# Side-chain replacements in a minibinder against RuvC

The target is the bacterial crossover junction endodeoxyribonuclease RuvC.

Target sequence: MLGIDPGYGRLGWSVIEKNLNLVDYGTIETASGCNIADRIHTIHTKLETIINLYRPDCAAIERLFFSKNTTTAIDVAKTIGAVVLTLRLHDIEHTEYTPSQIKQSLTGYGRAGKEQMKFMIKSIFKLTEIPQPDDAADAIAIALCHSLRCGS

Starting binder sequence: QKKKRKKKLKKKLKELFEFLGYLLHMLKRQLKREGVNYDIIIKIIEAIQDVVREIYRAMKELAAQ

Predicted structure:
């Protein structure tokens, strides 16, 4: 299972097994000032490398809602589109979760703080320290949310 | 500073009990599912064991003061 945090300028990713084994995690970063086409190309290419290496059977993506359509919000939406297309090209079904859904699944509380979320991840995956950067930790949370909701 | 240490310890303990409650809720939800995944159940139980151990240690430290 692949977890994806589309974030601003940095995409978090994680791979977990059905038994909640943390296999790997990281980020895909795009250069500042990089045009959207080059950014999408980088995300697609690196995401394919991850897919080919780990062969996930499904993916979970954080669904973001913006109160206004800023340039950043539009660019994140284009990034999500590139991710969804890449997953589709590899026959990987995806599910989208709101931040509230992720928090509710991990803590029983839709407004849980970052510390409570990090504590859950550390405890479930038996980690000695919280994964860095925060985008990777968020991607792990998204993947865990999907595992807990789907039971597979 | 004992008072500052004691206050930090009580705050940690409150957070640990809240987290334990979340893990128990998660465990209940997993047990209600059709086709229970016992690998997930075991992971949750192991997390509960760790949290209970931390609670015990914090309680012992408070009792020693």
């Amino acid at each position: 299972m692949l977890g994806i945090d589309p974030g601003y300028g940095r995409l978090g990713w994680s791979v977990i097994e059905k038994n909640l084994n943390l296999v790997d995690y990281g980020t895909i970063e795009t250069a500042s000032g990089c045009n959207i086409a080059d950014r999408i190309h980088t995300i697609h290419t690196k995401l394919e490398t991850i897919i080919n290496l780990y062969r996930p059977d499904c993916a979970a993506i954080e669904r973001l809602f913006f109160s206004k359509n800023t340039t950043t919000a539009i660019d994140v939406a284009k990034t999500i589109g590139a991710v969804v297309l890449t997953l589709r090209l590899h026959d990987i079904e995806h599910t989208e979760y709101t931040p509230s859904q992720i928090k509710q699944s991990l803590t029983g509380y839709g407004r849980a703080g970052k510390e409570q979320m990090k504590f859950m991840i550390k405890s479930i995956f038996k980690l000695t320290e919280i994964p860095q950067p925060d985008d990777a930790a968020d991607a792990i949370a998204i993947a865990l949310c999907h595992s807990l909701r789907c039971g597979s | 500073q004992k008072k500052k240490r004691k206050k930090k310890l009580k705050k940690k303990l409150k957070e640990l009990f809240e987290f334990l409650g979340y893990l128990l809720h998660m465990l209940k939800r997993q047990l209600k599912r059709e086709g229970v995944n016992y690998d997930i159940i075991i992971k949750i139980i192991e997390a509960i064991q760790d949290v209970v151990r931390e609670i015990y240690r914090a309680m012992k430290e408070l009792a020693a003061q």

All structures and effects on binding described here are computed predictions, not laboratory measurements.

## The first helix and the connecting loop

The first mutant changes binder tyrosine 22 to serine, in the first helix, where the ring rests against target Thr107. What this replacement does to predicted binding is strengthen it, and the mutant becomes the working design. Ser22 keeps the contact and adds a hydrogen bond to the Thr107 backbone, while binder Asn37 gains one to the backbone of target Gly151. The shorter side chain probably places its hydroxyl better for reaching the main chain.

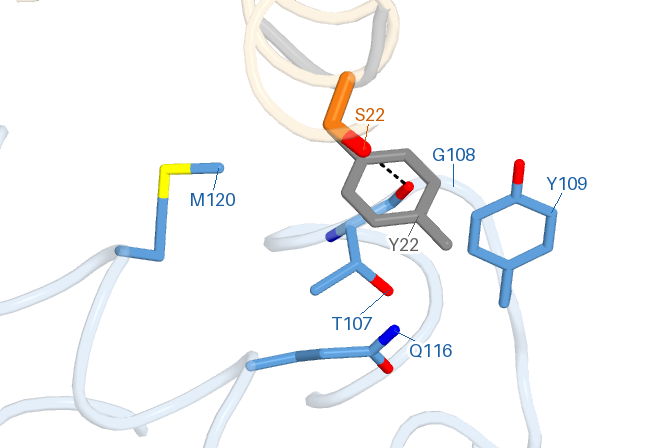
Tyrosine 22 to serine near target Thr107, Gln116 and Met120, with the old side chain gray, the new one orange and target residues blue. Here and below, any dashes link polar atoms that lie close in one sampled model; the discussion ignores those that don't recur across predictions.

The next mutant combines arginine 33 to lysine with valine 51 to threonine. In the binder's loop, Arg33 hydrogen-bonds to the backbone of target Arg149 and Cys150; Val51, in the second helix, has no consistent partner. In this variant, the modelled interaction is strengthened, and both replacements are kept. Lys33 bonds to the backbone of target Leu148 and Cys150, and binder Asn37 switches from target Gly151 to the Lys18 backbone. Thr51 makes no lasting contact, but the two replacements' contributions cannot be separated.

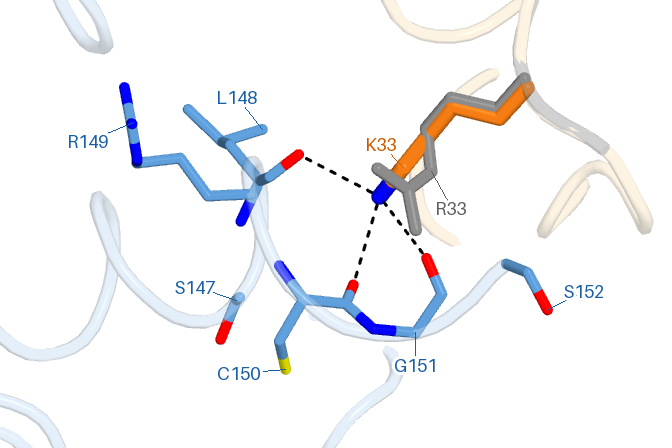
Arginine 33 to lysine beside target Leu148, Arg149 and Cys150.

## The loop and the start of the second helix

Serine 22 to methionine, glutamate 34 to threonine, isoleucine 40 to phenylalanine and lysine 43 to tryptophan come together. Binder Ser22 bonds to target Thr107, Glu34 grazes target Ser152, and Ile40 and Lys43 lie against target Leu20. Once these are introduced, the predicted interaction weakens greatly, and the working design stands. The mutant has no reliable placement on the target. Loss of the serine hydroxyl and crowding by two new rings are both possible causes.

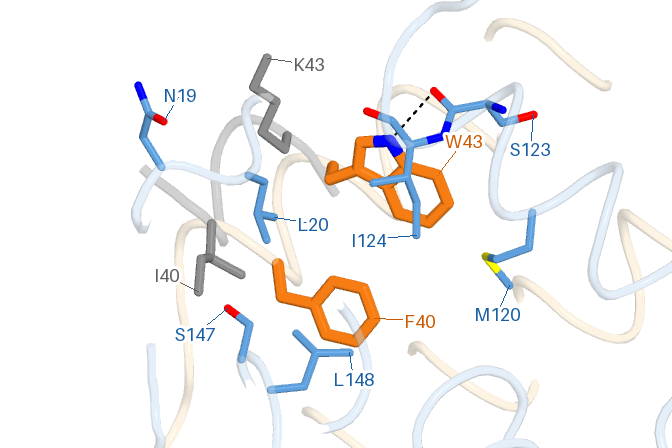
Lysine 43 to tryptophan and isoleucine 40 to phenylalanine, with target Asn19, Leu20 and Ile124.

Valine 36 to lysine alters a binder loop residue with no stable target contact. The likely effect is that binding gets weaker, so valine stays. Lys36 also finds no partner, and although binder Ile40 now meets target Ser147, the contacts do not explain the loss.

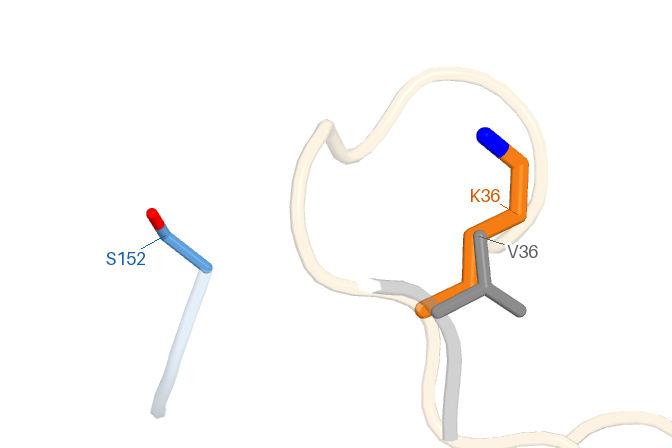
Valine 36 to lysine, with target Ser152.

Isoleucine 40 to aspartate changes a binder side chain that leans on target Leu20. What it does to computed binding is weaken it severely, and it is dropped. No dependable bound arrangement emerges, plausibly because a carboxylate is costly to strip of water and gains little beside a leucine.

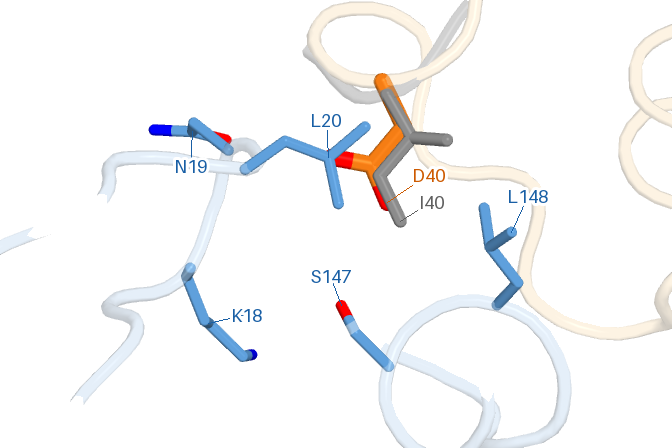
Isoleucine 40 to aspartate among target Leu20, Ser147 and Leu148.

## The face around target Phe119 and Met120, and outlying positions

Phenylalanine 19 to tyrosine adds a hydroxyl to a binder ring that contacts target Phe119, Met120 and Ser123. In this variant, the predicted interaction is much weakened, and the working design is unchanged. The binder's position becomes uncertain. With the present neighbouring side chains, the ring may sit where a hydroxyl has neither room nor a partner.

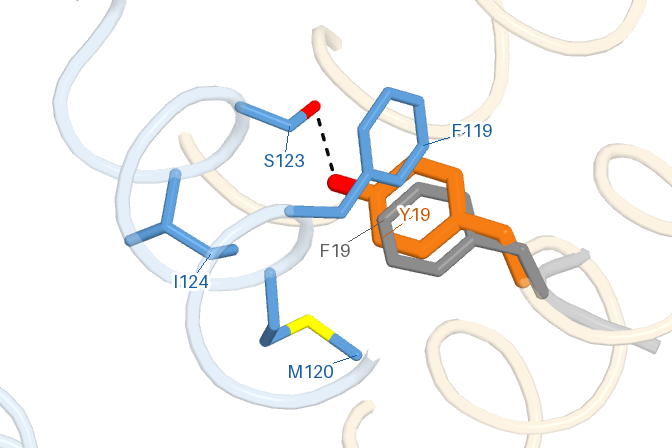
Phenylalanine 19 to tyrosine beside target Phe119, Met120 and Ser123.

Another mutant carries phenylalanine 19 to tryptophan, histidine 25 to arginine, lysine 33 to methionine and glutamate 46 to aspartate. Binder Phe19 covers the patch just described, His25 touches target Gly108, Lys33 bonds to target Leu148 and Cys150, and Glu46 lies along target Lys126. Once these are introduced, the modelled interaction weakens, and none is kept.

Of the Phe19 contacts, Trp19 retains only target Phe119. Met33 touches target Cys150 without hydrogen bonding, and binder Asn37 loses its bond to target Lys18. These losses apparently outweigh the gains, which include an Arg25 bond to the target Thr107 backbone, an Asp46 salt bridge to target Lys126 and a binder Ser22 bond to target Gln116.

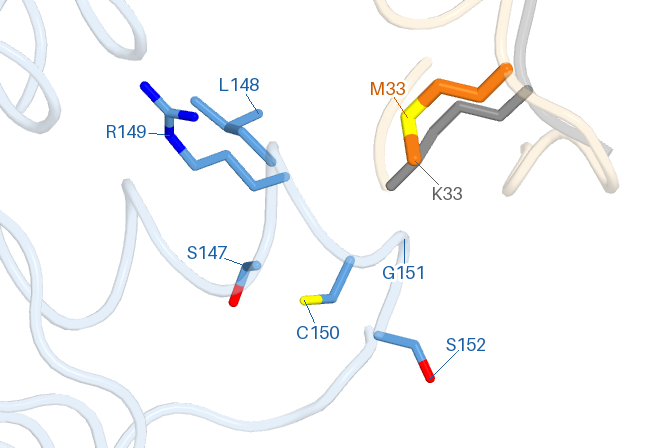
Lysine 33 to methionine beside target Leu148, Cys150 and Ser152.

Leucine 23 to phenylalanine is combined with glutamate 34 to glutamine, glutamate 46 to histidine and alanine 47 to leucine. The original binder residues meet target Met120, Ser152 (only faintly), Lys126 and Ser123, respectively. The likely effect is that binding gets far weaker, and the mutant is set aside. With no trustworthy complex, the cause is open; leucine may be too large for the alanine's space, or target Lys126 may need an acidic neighbour.

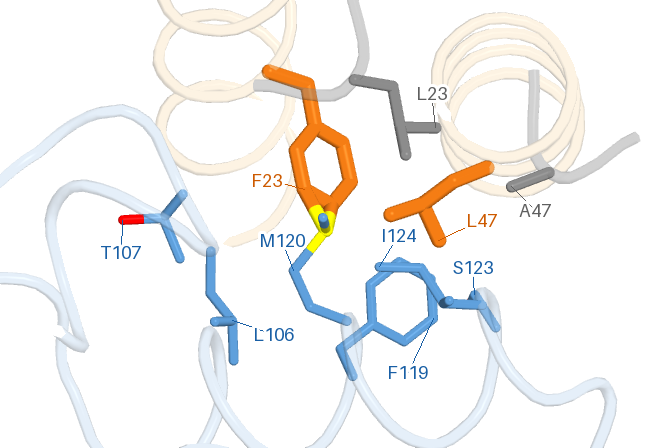
Alanine 47 to leucine and leucine 23 to phenylalanine, with target Met120, Ser123 and Ile124.

Glutamine 1 to histidine alters the binder's amino terminus, which has no regular contact with the target. What this does to predicted binding is leave it about as is, and the working design keeps glutamine. His1 is equally unengaged, as suits a position away from the interface.

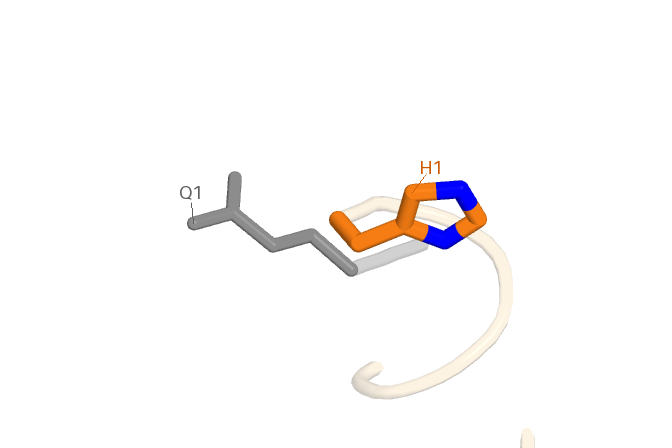
Glutamine 1 to histidine, with no target residue near enough to be drawn.

Leucine 23 to phenylalanine is next joined by histidine 25 to methionine, methionine 26 to arginine and glutamate 46 to lysine. Binder Leu23, His25 and Glu46 touch target Met120, Gly108 and Lys126, respectively, while Met26 nestles among target Leu106, Met120 and Leu148. In this variant, the computed interaction is greatly weakened, and nothing is carried forward. No clear binding mode remains. Arg26 would bring charge into a hydrophobic cluster and Lys46 would face another lysine, so either could contribute.

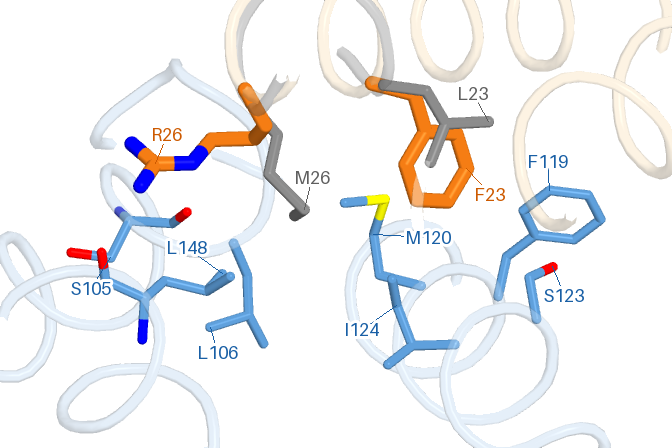
Methionine 26 to arginine and leucine 23 to phenylalanine among target Leu106, Met120 and Leu148.

Methionine 26 to glutamine accompanies lysine 33 to alanine and asparagine 37 to phenylalanine. Binder Met26 occupies that same cluster, Lys33 bonds to the backbone of target Leu148 and Cys150, and Asn37 to that of target Lys18. Once these are introduced, the predicted interaction weakens sharply, and the mutant is discarded. It cannot be placed reliably, perhaps because it makes a hydrophobic contact polar while removing the hydrogen-bonding groups of both loop residues.

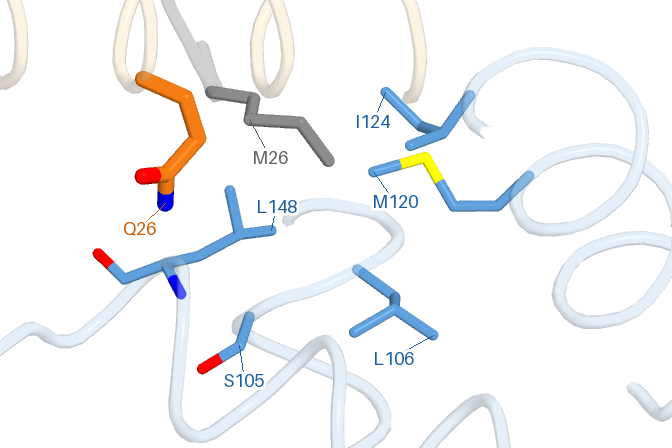
Methionine 26 to glutamine, with target Leu106, Met120 and Leu148.

Phenylalanine 19 to tyrosine, leucine 23 to phenylalanine and glutamate 54 to glutamine are made together. Binder Phe19 contacts target Phe119, Met120 and Ser123, Leu23 touches target Met120, and Glu54 just brushes target Phe119. The likely effect is that binding gets far stronger, and this becomes the working design.

Phe23 spreads across target Phe119, Met120, Ser123 and Ile124, while Tyr19 now lies against target Gln116 and Phe119. Binder Gln54 and Leu16 also meet target Phe119, and binder Ser22 reaches target Met120 and hydrogen-bonds to Gln116. In exchange, binder Met26 leaves target Met120, Asn37 loses its bond to target Lys18, and Asp50 its salt bridge to target Lys126. Tyr19 fares poorly alone, as does Phe23 in other company, so the replacements probably cooperate: Phe23 may take over the hydrophobic patch and let Tyr19 shift toward a more polar edge.

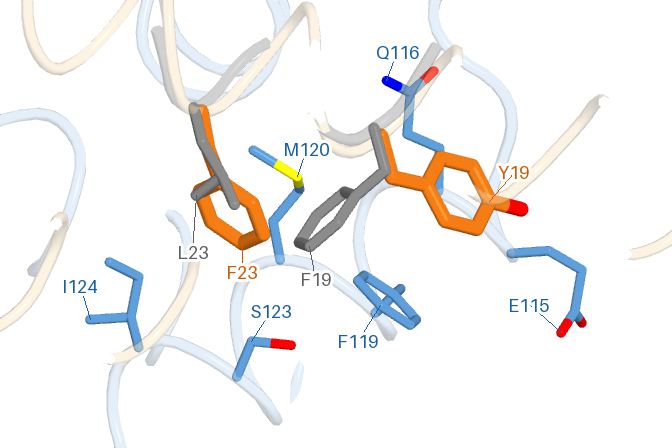
Phenylalanine 19 to tyrosine and leucine 23 to phenylalanine, with target Gln116, Phe119, Met120 and Ile124.

## The rim and the outer surface

Histidine 25 to lysine is paired with leucine 31 to isoleucine. Binder His25 rests on target Gly108, and Leu31 has no persistent target contact. What the pair does to modelled binding is leave it roughly unchanged, and it is not adopted. Lys25 hydrogen-bonds to target Tyr109 and binder Arg29 to the target Gln104 backbone, while Ile31 stays unengaged. Such peripheral bonds may be worth little more than the bonds to water they replace.

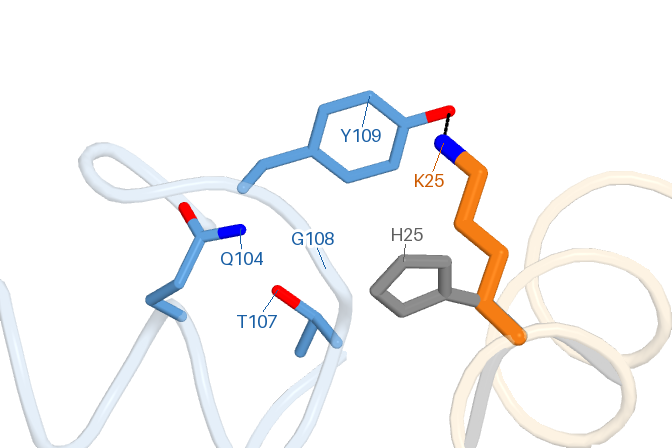
Histidine 25 to lysine near target Gln104, Gly108 and Tyr109.

A further mutant changes lysine 14 to arginine, glutamate 15 to asparagine, glutamate 18 to lysine and alanine 63 to lysine. Of these binder residues, only Glu18 even skims the target, at Gln116. In this variant, the predicted interaction is strengthened, and all four enter the working design. Lys18 is just as marginal and the others gain no partner, so direct contacts do not account for the improvement. The more positive net charge or a change in helix stability might.

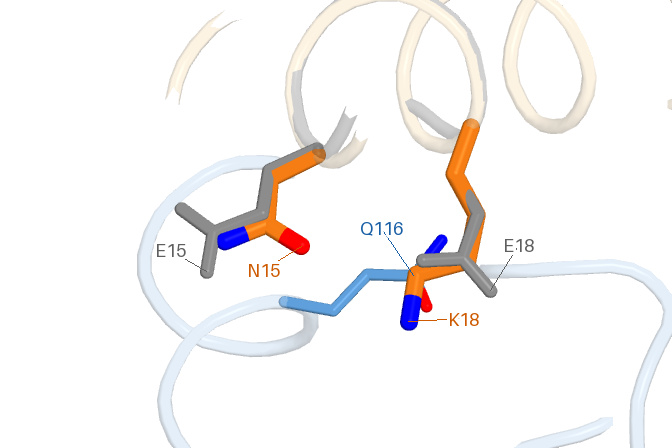
Glutamate 18 to lysine and glutamate 15 to asparagine, with target Gln116.

Histidine 25 to asparagine, asparagine 37 to serine, glutamine 54 to methionine and lysine 63 to alanine follow. Binder His25 contacts target Gly108, Asn37 lightly touches target Lys18, Gln54 lies against target Phe119, and Lys63 has no fixed partner. Once these are introduced, the computed interaction weakens drastically, and the working design stands. No well-defined complex is available to explain why, although asparagine's low preference for helices could play a part.

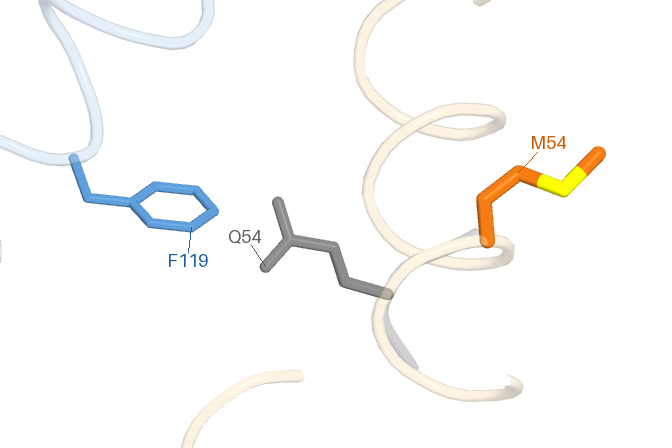
Glutamine 54 to methionine beside target Phe119, with the mutant superimposed on the working design's bound position.

## Polar and hydrophobic contacts along both helices

Serine 22 to glutamate is combined with glutamine 30 to glutamate, lysine 33 to isoleucine and glutamate 46 to lysine. Binder Ser22 hydrogen-bonds to target Thr107 and Gln116, Gln30 to target Leu148, and Lys33 to target Leu148 and Cys150; Glu46 forms a salt bridge with target Lys126. The likely effect is that binding gets much weaker, and the mutant is dropped.

All those polar links disappear, and Lys46 sits near the like charge of target Lys126. Glu22 bonds to the target Gly108 backbone, and binder Lys18 and Arg29 gain hydrogen bonds, but these seem not to compensate. Neither a charged glutamate nor an isoleucine side chain can donate a hydrogen bond to a backbone carbonyl.

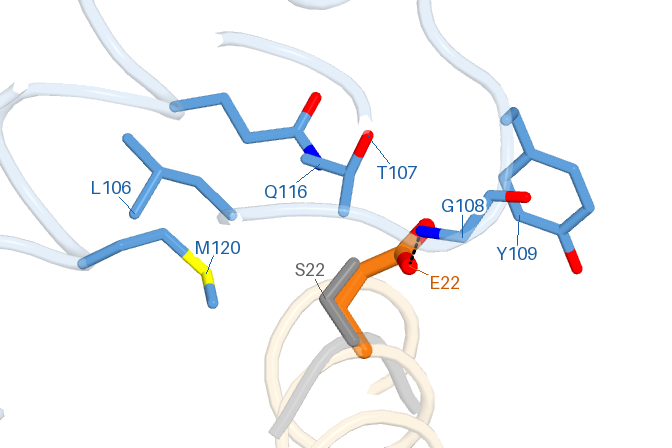
Serine 22 to glutamate among target Thr107, Gly108, Tyr109 and Met120.

Phenylalanine 23 to tyrosine comes with asparagine 37 to arginine, aspartate 39 to glutamine and isoleucine 44 to glutamine. Binder Phe23 covers the patch around target Met120, Asp39 touches target Asn19, and Asn37 and Ile44 graze target Lys18 and Ile124, respectively. What these do to predicted binding is weaken it greatly, and none is retained. The bound geometry is unresolved. Polar groups at binder positions 23 and 44 may be poorly tolerated beside the hydrophobic patch.

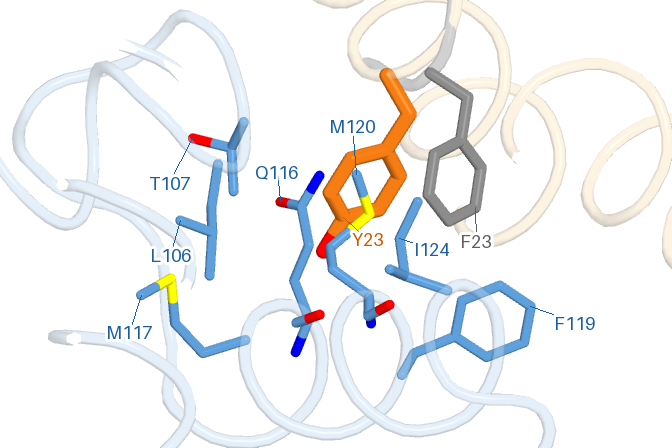
Phenylalanine 23 to tyrosine near target Phe119, Met120 and Ile124, with the mutant overlaid on the working design's bound position.

Glutamine 30 to phenylalanine is paired with isoleucine 40 to phenylalanine. Binder Gln30 touches target Leu148 and bonds to its backbone, and Ile40 rests on target Leu20. In this variant, the modelled interaction is severely weakened, and the pair is not kept. Phe30 still touches target Leu148 but cannot make the bond, while Phe40 meets target Leu20 and Ser147, and binder His25, Met26 and Asn37 gain contacts. The lost bond or the strain of fitting larger rings may outweigh these additions.

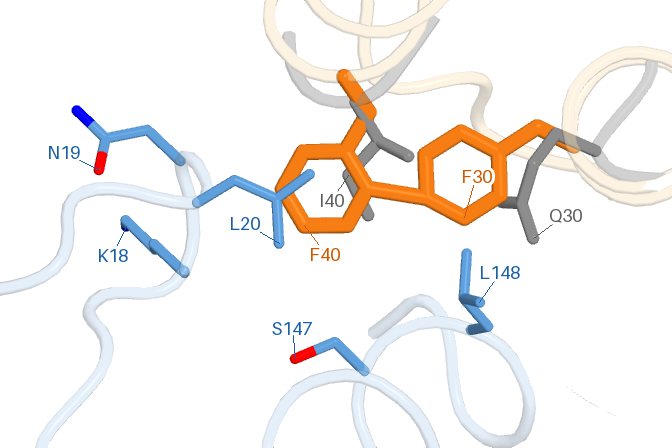
Isoleucine 40 to phenylalanine and glutamine 30 to phenylalanine, with target Leu20, Ser147 and Leu148.

## The interface as a whole

The best design carries Arg14, Asn15, Lys18, Tyr19, Ser22, Phe23, Lys33, Thr51, Gln54 and Lys63. Its interface is modelled with confidence, and it is predicted to bind far better than the starting binder.

Final binder sequence: QKKKRKKKLKKKLRNLFKYLGSFLHMLKRQLKKEGVNYDIIIKIIEAIQDTVRQIYRAMKELKAQ

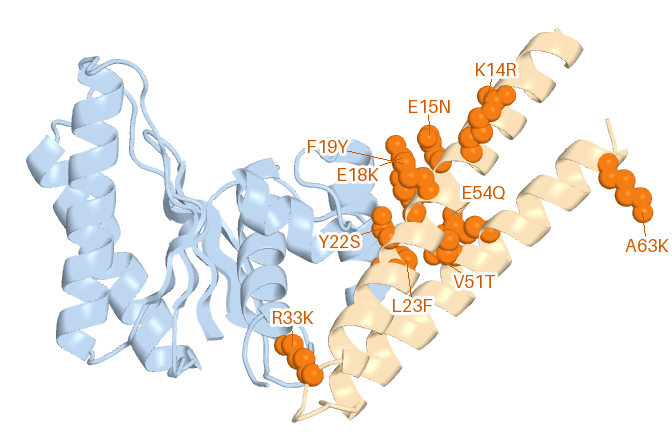
The final complex, with the target pale blue, the binder pale orange and side chains that differ from the start as orange spheres.

The predictions favor a binder that covers target Phe119, Met120, Ser123 and Ile124 with phenylalanine at position 23, in combination with Tyr19 and Gln54. Binder Leu16, Thr51 and the small Ala47 complete this face. Aliphatic side chains suit the neighbouring patches, with binder Met26 against target Leu106 and Leu148, and binder Ile40 against target Leu20.

Around this core, the predictions favor hydrogen-bond donors that reach the target backbone: a small serine at 22 for target Thr107, glutamine at 30 for target Leu148, and lysine at 33 for target Leu148 and Cys150. An acidic side chain at 46 complements target Lys126.

They disfavor aspartate at binder position 40, lysine at 36, and tyrosine at 19 without its accompanying replacements. Less directly, since the evidence comes from combined mutants, they argue against charged or polar groups at 23 and 26, positive charge at 46, bulky rings at 40 and 43, and giving up the backbone hydrogen bonds at 22, 30 and 33 for extra contact elsewhere.